Target, a stress-response A/B barrel domain-containing protein from Alphaproteobacteria: MINHIVLFKFKESLSLQDIDHLFTQIRKLSEFFPGIQNFSWGPNNSSYGLNRGFEYALFLQFDSEETRKQYGAHPLNEEISEKIVRPALENGLESSLVVDFETV

Starting binder, a nanobody (VHH): EVQLQASGGGLVQAGGSLRLSCAASGRTFRDLSLAWFRQAPGKEREFVTAIITALDLDSYTDSVKGRFTISRDNAKNTVYLEMNSLKPEDTAVYYCATILGRNVVLIYYADAMAYWGQGTQVTVSS

Predicted starting complex, target first:
Amino acid sequence: MINHIVLFKFKESLSLQDIDHLFTQIRKLSEFFPGIQNFSWGPNNSSYGLNRGFEYALFLQFDSEETRKQYGAHPLNEEISEKIVRPALENGLESSLVVDFETV
Amino acid sequence: EVQLQASGGGLVQAGGSLRLSCAASGRTFRDLSLAWFRQAPGKEREFVTAIITALDLDSYTDSVKGRFTISRDNAKNTVYLEMNSLKPEDTAVYYCATILGRNVVLIYYADAMAYWGQGTQVTVSS
């Protein structure tokens, strides 16, 4: 199992409905890949004062490296990234943080 | 079951435009994701563009972005491919096709297509 975590800083102009739509599109895409499971997302509710502006998180799991490669290279992933995700980010690449790790 | 019929091909000079049509019959068109593929002489069928209904997205191969536009008319059960700024390398037989079932991530792969229309020839002279 490969755990995939993405943290986001969205533009202040995004409504809650815009944010919900963004994650809904990512969830729908993930459901077309049989090796993706446990998709979830939500606002960062940590109380440590250490969120560094990352106010939303996404989680999913890949069952294998092959699944991760298929998802990461898929043209639909690029379409959603280009048309929906990147325009929503406050400051481009600085506004997302990606962590992948294997469950031990 | 779906029946597809592609039309609108022809001969055009470089820089010109054509509009291809793909009429669909048999089952509910509104849910249908549909792709255009093309095949140049001696080459395999390659993905050109698709309407991905489940995600409300259109997708294009890089070589046609900005020049081609896919659209649909649900009243006529027809998908259109507007081709502008045509180049000699766009010369091919163009096919419309769709997948079996609902796994739209397969729409890019000719081997995954369940239903094919007959092809329509597009020839772009220099």

The site on the target was largely helical, taking in His21, Gln25, Lys28, Leu29 and Phe32 along one stretch and Pro75, Leu76, Glu79, Ile80, Lys83 and Ile84 along another, with Phe33 and His74 in loops. The starting binder met it through CDR2 and CDR3. Residues are numbered sequentially along each chain, not by an antibody scheme. Every structure and binding outcome here was computed, not measured.

## Mutant 1

Leu55Ile with Tyr108Lys was predicted to make the binder looser than the starting design, the first running best. In CDR2, Leu55 had rested against target Lys28, Leu29, Phe32 and Leu76, its backbone hydrogen-bonded to Gln25. In CDR3, Tyr108 had covered target His74, Pro75 and Leu76. The mutant could not be placed reliably. Lysine may be a poor substitute for a ring on that mostly nonpolar patch, but the edits were not separated.

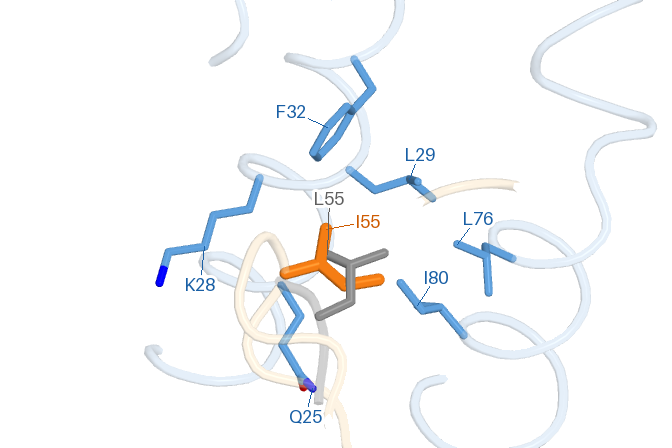
Leu55Ile beside target Gln25, Leu29, Phe32 and Leu76, with the old side chain in gray, the new one in orange and target residues in blue. Here and below, any dashes link polar atoms that lie close in one sampled model; the text goes by what most predictions agree on, which may be fewer bonds.

## Mutant 2

With Ser59Gly and Tyr109Asn, the modelled interaction lost strength against the running best. Ser59 in CDR2 had hydrogen-bonded to target Glu79, while Tyr109 in CDR3 only grazed target His74. No dependable complex emerged. Glycine removes the hydroxyl and loosens the backbone, and either could have mattered.

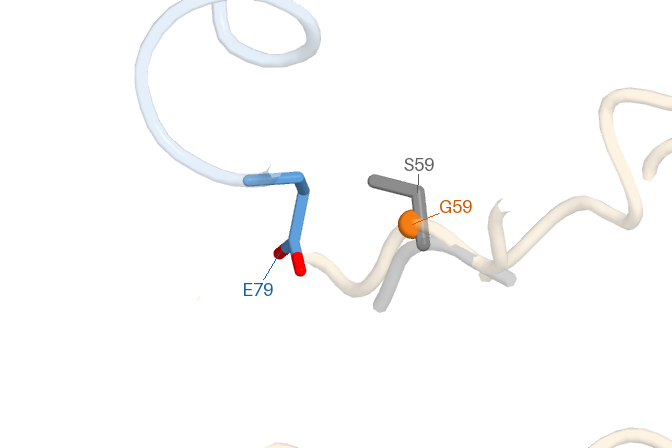
Ser59Gly beside target Glu79.

## Mutant 3

Val105Pro with Tyr108Phe was scored as a probably worse binder. Val105 in CDR3 had sat against target Phe32, Phe33 and His74, with a backbone hydrogen bond to His74. The new pose was uncertain. Proline restricts the backbone and lacks an amide hydrogen, so it may have upset that bond, though Tyr108Phe also removed a hydroxyl.

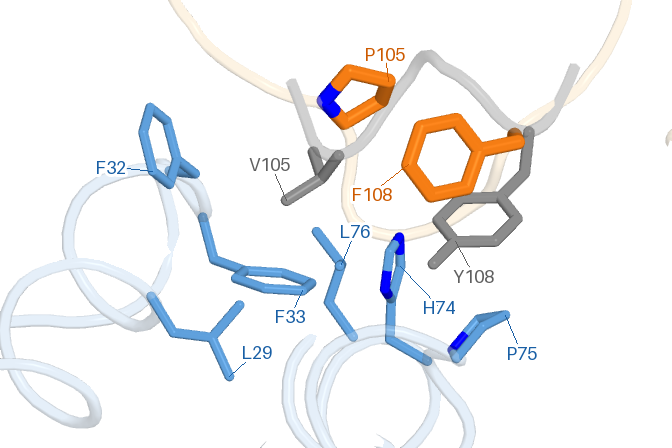
Val105Pro and Tyr108Phe, overlaid on the earlier design's pose, near target Phe32, Phe33, His74, Pro75 and Leu76.

## Mutant 4

Given Leu57Phe and Ser59Ile, the binder was expected to bind worse. Leu57 in CDR2 had leaned on target Ile80 and Lys83, and Ser59 had bonded to target Glu79. The mutant found no convincing placement. Both edits add bulk against the same helix, and isoleucine offers the glutamate no side-chain hydrogen bond.

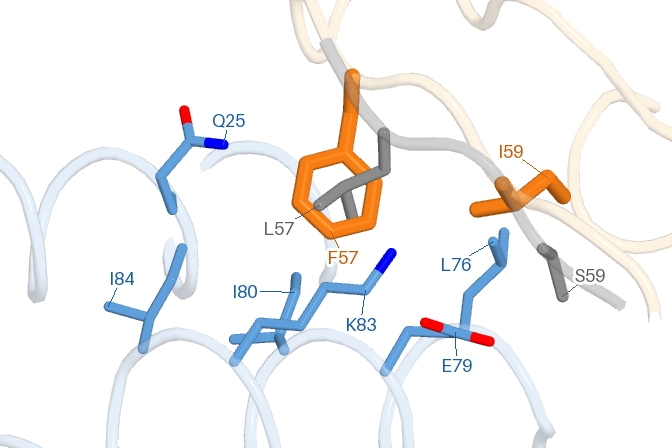
Leu57Phe and Ser59Ile near target Glu79, Ile80 and Lys83.

## Mutant 5

Leu55Ile with Gly101Glu was predicted to make the binder tighter, and this became the running best. Ile55 kept the leucine's contacts. In CDR3, Gly101 had made no steady contact, whereas Glu101 lay against target Phe32, presumably through the carbon part of its side chain. Binder Asp56 gained hydrogen bonds to target His21 and, through its backbone, Gln25, while binder Tyr108 lost touch with target His74. Since Leu55Ile was tolerated here, Tyr108Lys became the likelier cause of the loss in mutant 1.

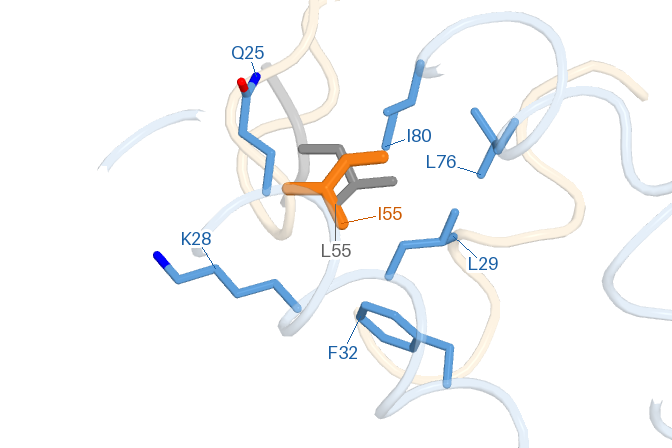
Leu55Ile among target Gln25, Lys28, Leu29, Phe32 and Leu76.

## Mutant 6

The interaction of the Asp56Phe and Asp58Glu mutant, both edits in CDR2, was computed to lose strength. Phe56 spread across target His21, Gln25 and Lys28 and kept the backbone bond to Gln25, but gave up the hydrogen bond to His21. Position 58 only brushed target Glu79 and Lys83, before and after. Nonpolar contact apparently did not make up for the lost polar pairing.

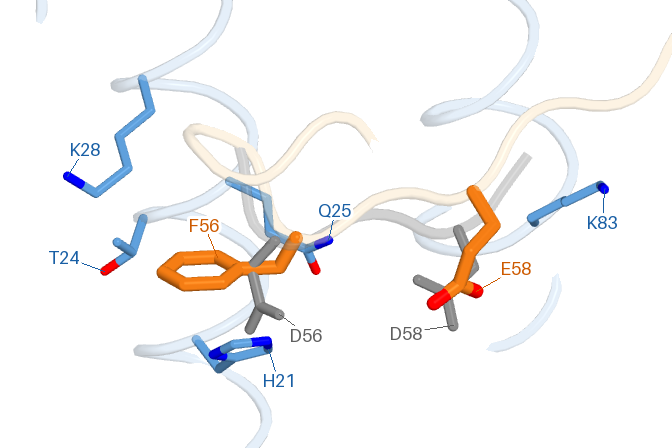
Asp56Phe and Asp58Glu near target His21, Gln25, Lys28 and Lys83.

## Mutant 7

Asp56Ser with Ser59Gly came out as probably a far worse binder, with no trustworthy pose. Serine is shorter than aspartate and uncharged, so it may not have reached target His21. Glycine again took away the side chain that met target Glu79.

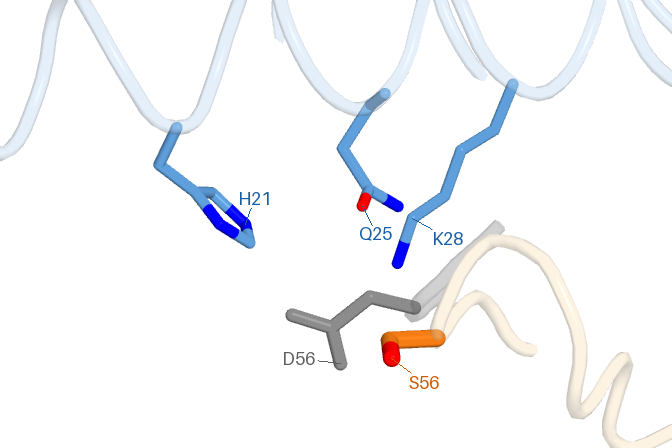
Asp56Ser near target His21, Gln25 and Lys28.

## Mutant 8

With Ser59Pro and Tyr108Asp, the binder was expected to bind far worse. Ser59 had touched target Glu79, and Tyr108 had lain on target Pro75 and Leu76. The complex could not be modelled with confidence. Proline may have strained CDR2, and a small, charged aspartate is ill suited to covering nonpolar side chains.

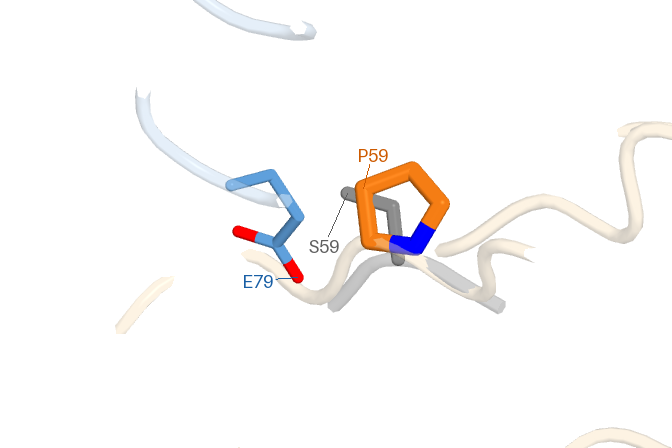
Ser59Pro, overlaid on the earlier design's pose, beside target Glu79.

## Mutant 9

Ser59Asp with Val104Leu was predicted to make the binder far looser, and its placement was unresolved. Val104 in CDR3 had rested on target Phe32, and leucine keeps the greasy character but moves the branch point outward. Aspartate at 59 would bring a negative charge up to target Glu79, making repulsion a plausible cause.

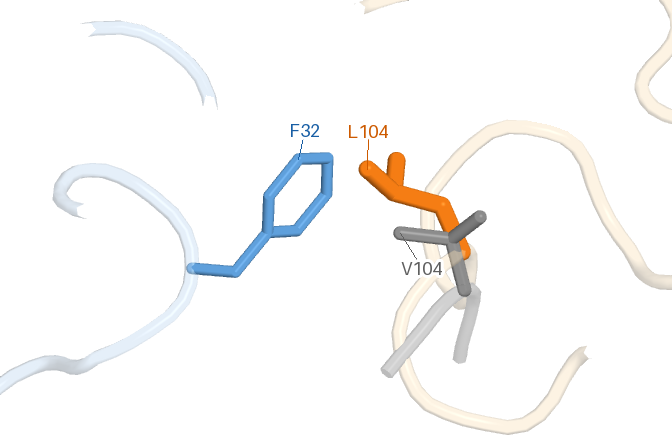
Val104Leu, overlaid on the earlier design's pose, beside target Phe32.

## Mutant 10

The modelled interaction of the Ser59Thr and Tyr108Arg mutant lost a great deal of strength, and no reliable pose was found. Threonine keeps a hydroxyl but adds a methyl beside target Glu79. Arginine, like lysine and aspartate before it, put a charge where the tyrosine ring had covered target Pro75 and Leu76. Either edit could have been responsible.

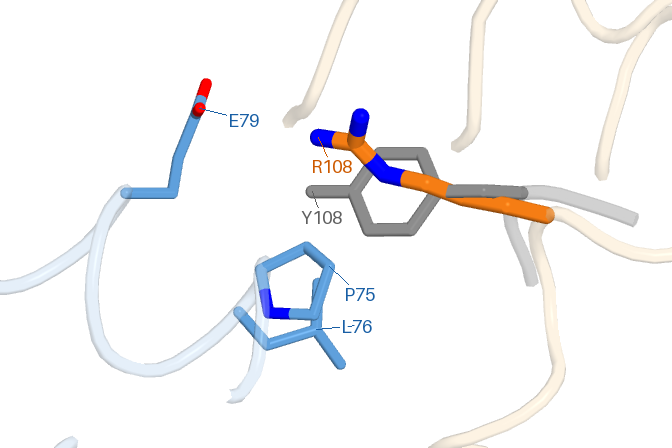
Tyr108Arg near target Pro75, Leu76 and Glu79.

## Mutant 11

Ile55Tyr with Glu101Phe was rated a probably far worse binder. Ile55 had nestled among target Lys28, Leu29, Phe32 and Leu76, and Glu101 had also met Phe32. The mutant had no well-defined position on the target. The new rings may have crowded the space around that phenylalanine.

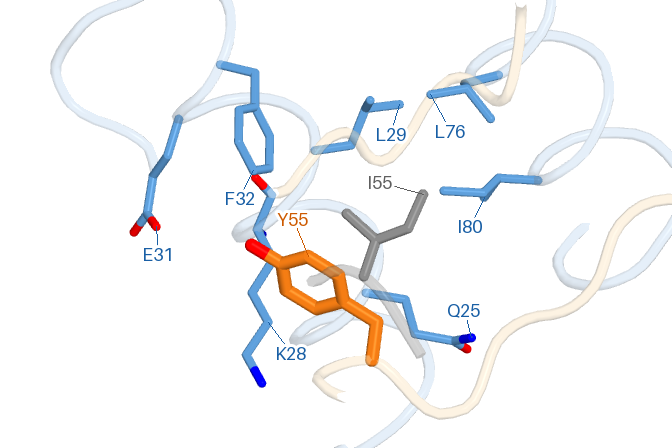
Ile55Tyr, overlaid on the earlier design's pose, among target Gln25, Lys28, Leu29, Phe32 and Leu76.

## Mutant 12

Given Ala54Val and Val105Leu, the binder was expected to bind far better, and it became the running best. Val54 in CDR2 touched target Phe32, as alanine had. Leu105 kept the valine's contacts with target Phe32, Phe33 and His74, including the backbone bond to His74. With the partners unchanged, the gain may have come from slightly larger aliphatic side chains filling the space more snugly. Neither edit could be credited alone.

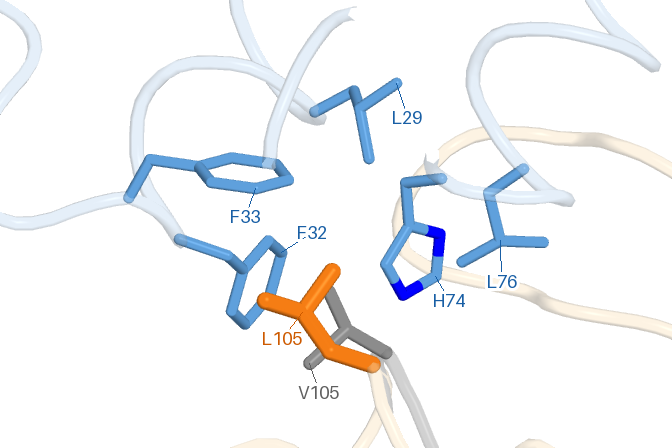
Val105Leu against target Phe32, Phe33 and His74.

## Mutant 13

Val54Phe with Leu105Ile was predicted to make the binder far looser. Phe54 reached target Lys28 as well as Phe32. Ile105 kept Phe32 and the backbone bond to His74, but traded its packing against target Phe33 and His74 for Leu76. Binder Ile55 also came away from target Leu29. The bigger ring or the altered branching may have shifted the loops out of their close fit.

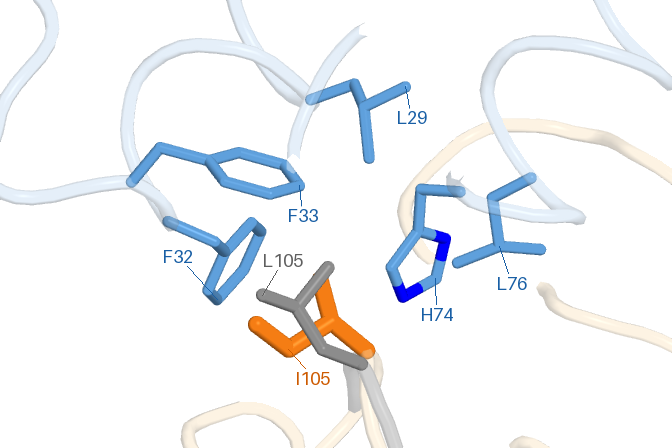
Leu105Ile among target Phe32, Phe33, His74 and Leu76.

## Mutant 14

With Asp58Thr and Val104Ile, the computed interaction gained strength, and the mutant became the running best. Thr58 only skimmed target Glu79 and Lys83, as aspartate had, and Ile104 stayed on target Phe32. The contacts did not explain the gain. Isoleucine adds a carbon while keeping valine's branching, and threonine removes a negative charge near Glu79, so either may have helped.

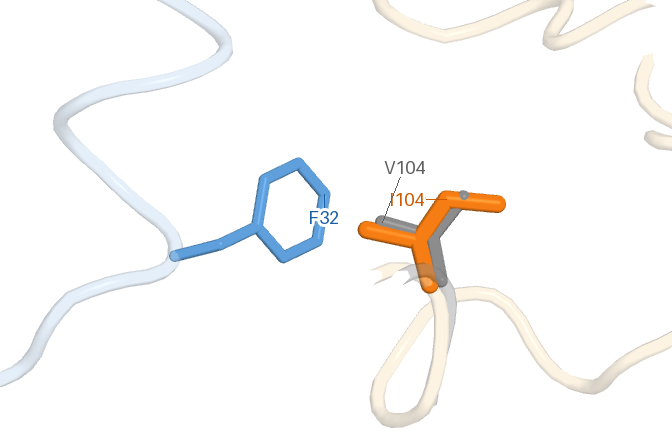
Val104Ile beside target Phe32.

## Mutant 15

Thr53Ser with Leu57Ile was scored as a probably worse binder. Position 53 in CDR2 made no steady target contact with either residue. Leu57 had lain against target Glu79 and Ile80, but Ile57 kept only Glu79. Binder Asp56 lost its hydrogen bonds to target His21 and Gln25, which suggested that the loop had shifted.

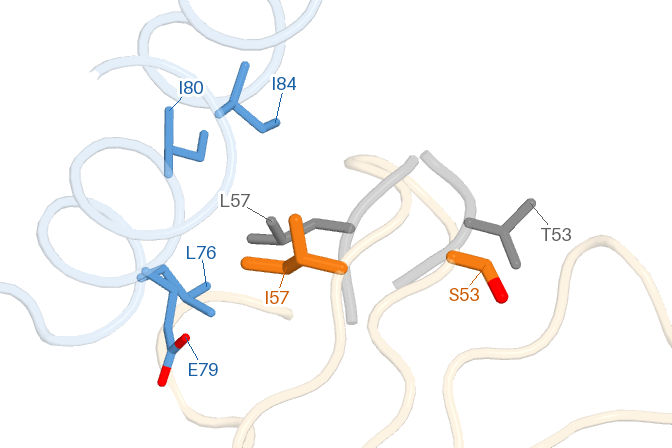
Leu57Ile and Thr53Ser near target Leu76, Glu79, Ile80 and Ile84.

## Mutant 16

With Thr28Asn and Leu57Ile, the binder was expected to bind about the same, and the running best stood. Binder position 28, in CDR1, stayed clear of the target. Ile57 this time met target Ile80 and Ile84 in place of Glu79 and Ile80. Isoleucine could therefore be accommodated, hinting that Thr53Ser had contributed to the previous loss, perhaps by altering the shape of CDR2.

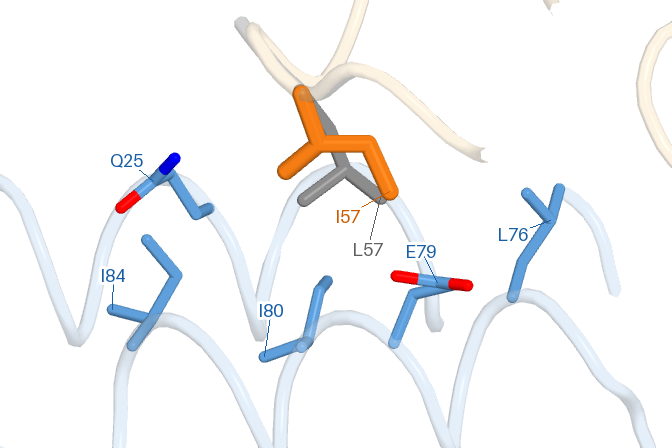
Leu57Ile near target Glu79, Ile80 and Ile84.

## Mutant 17

Ile55Val with Leu105Phe was predicted to make the binder far looser. Val55 kept target Leu29 and the backbone bond to Gln25, but exchanged Leu76 for contact with Gln25 and Ile80. Phe105 added target Leu29, Tyr71 and Leu76 to the leucine's partners. Binder Val54, Leu57 and Arg102 also picked up contacts, yet binder Asp56 lost its hold on target His21 and Gln25. The larger ring and shorter valine may have reseated the binder at the expense of those hydrogen bonds.

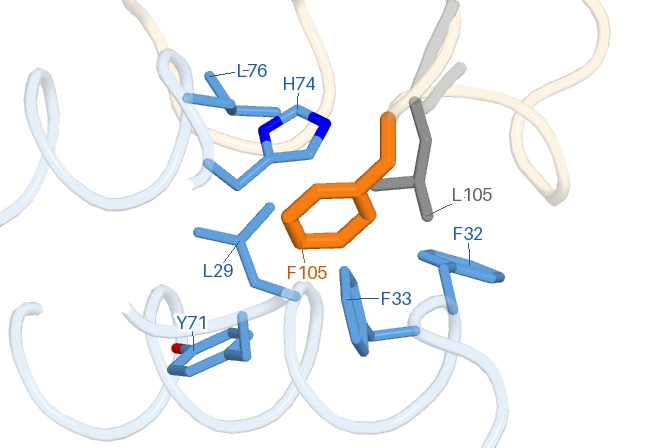
Leu105Phe among target Leu29, Phe32, Phe33, Tyr71, His74 and Leu76.

## Mutant 18

The modelled interaction of the Leu57Val and Leu105His mutant lost much of its strength, and the pose was uncertain. Valine has less reach toward target Glu79 and Ile80, and histidine would put a polar ring against target Phe32 and Phe33. Both are plausible liabilities.

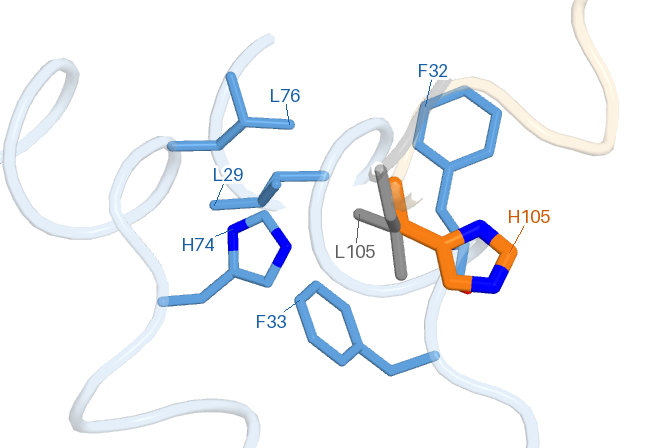
Leu105His near target Phe32, Phe33 and His74.

## The final design

The overall best was mutant 14, which carried Ala54Val, Leu55Ile, Asp58Thr, Gly101Glu, Val104Ile and Val105Leu. It was predicted to bind far better than the start, with a confidently modelled interface.

Final sequence: EVQLQASGGGLVQAGGSLRLSCAASGRTFRDLSLAWFRQAPGKEREFVTAIITVIDLTSYTDSVKGRFTISRDNAKNTVYLEMNSLKPEDTAVYYCATILERNILLIYYADAMAYWGQGTQVTVSS

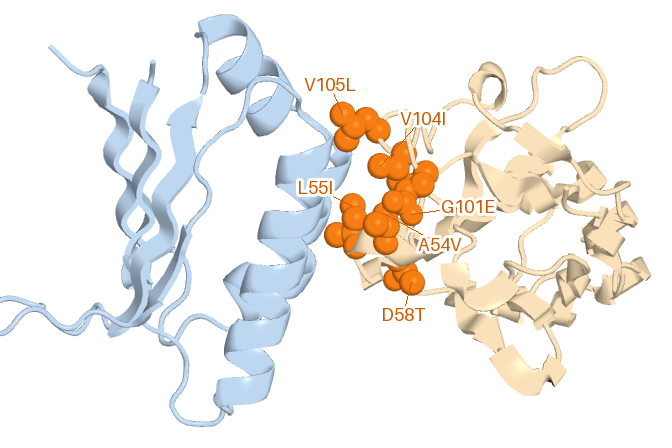
The whole final complex, with the target in pale blue, the binder in pale orange and side chains that differ from the start as orange spheres.

## What this target wants

The predictions favored medium-sized aliphatic side chains around a nonpolar core. Binder Val54, Ile104 and Leu105 gathered on target Phe32, joined by Glu101, and Leu105 also met target Phe33 and bonded through its backbone to His74. Binder Ile52, Ile55, Ile107 and Tyr108 covered target Leu76, with Ile55 extending to Leu29 and Tyr108 to Pro75. Leucine or isoleucine at binder position 57 suited target Ile80.

At the rim, the models favored polar partners: binder Asp56 for target His21, backbone bonds from binder 55 and 56 to target Gln25, and a hydrogen bond from binder Ser59 and a salt bridge from framework Lys65 to target Glu79.

The predictions disfavored mutants with rings at binder positions 54 to 57, 101 or 105, a charge at 108, or any tested replacement of Asp56 or Ser59. Because edits came in pairs, these are patterns and not isolated effects. Overall, modest changes in side-chain size that preserved the hydrogen bonds were predicted to do better than large side chains that merely touched more of the target.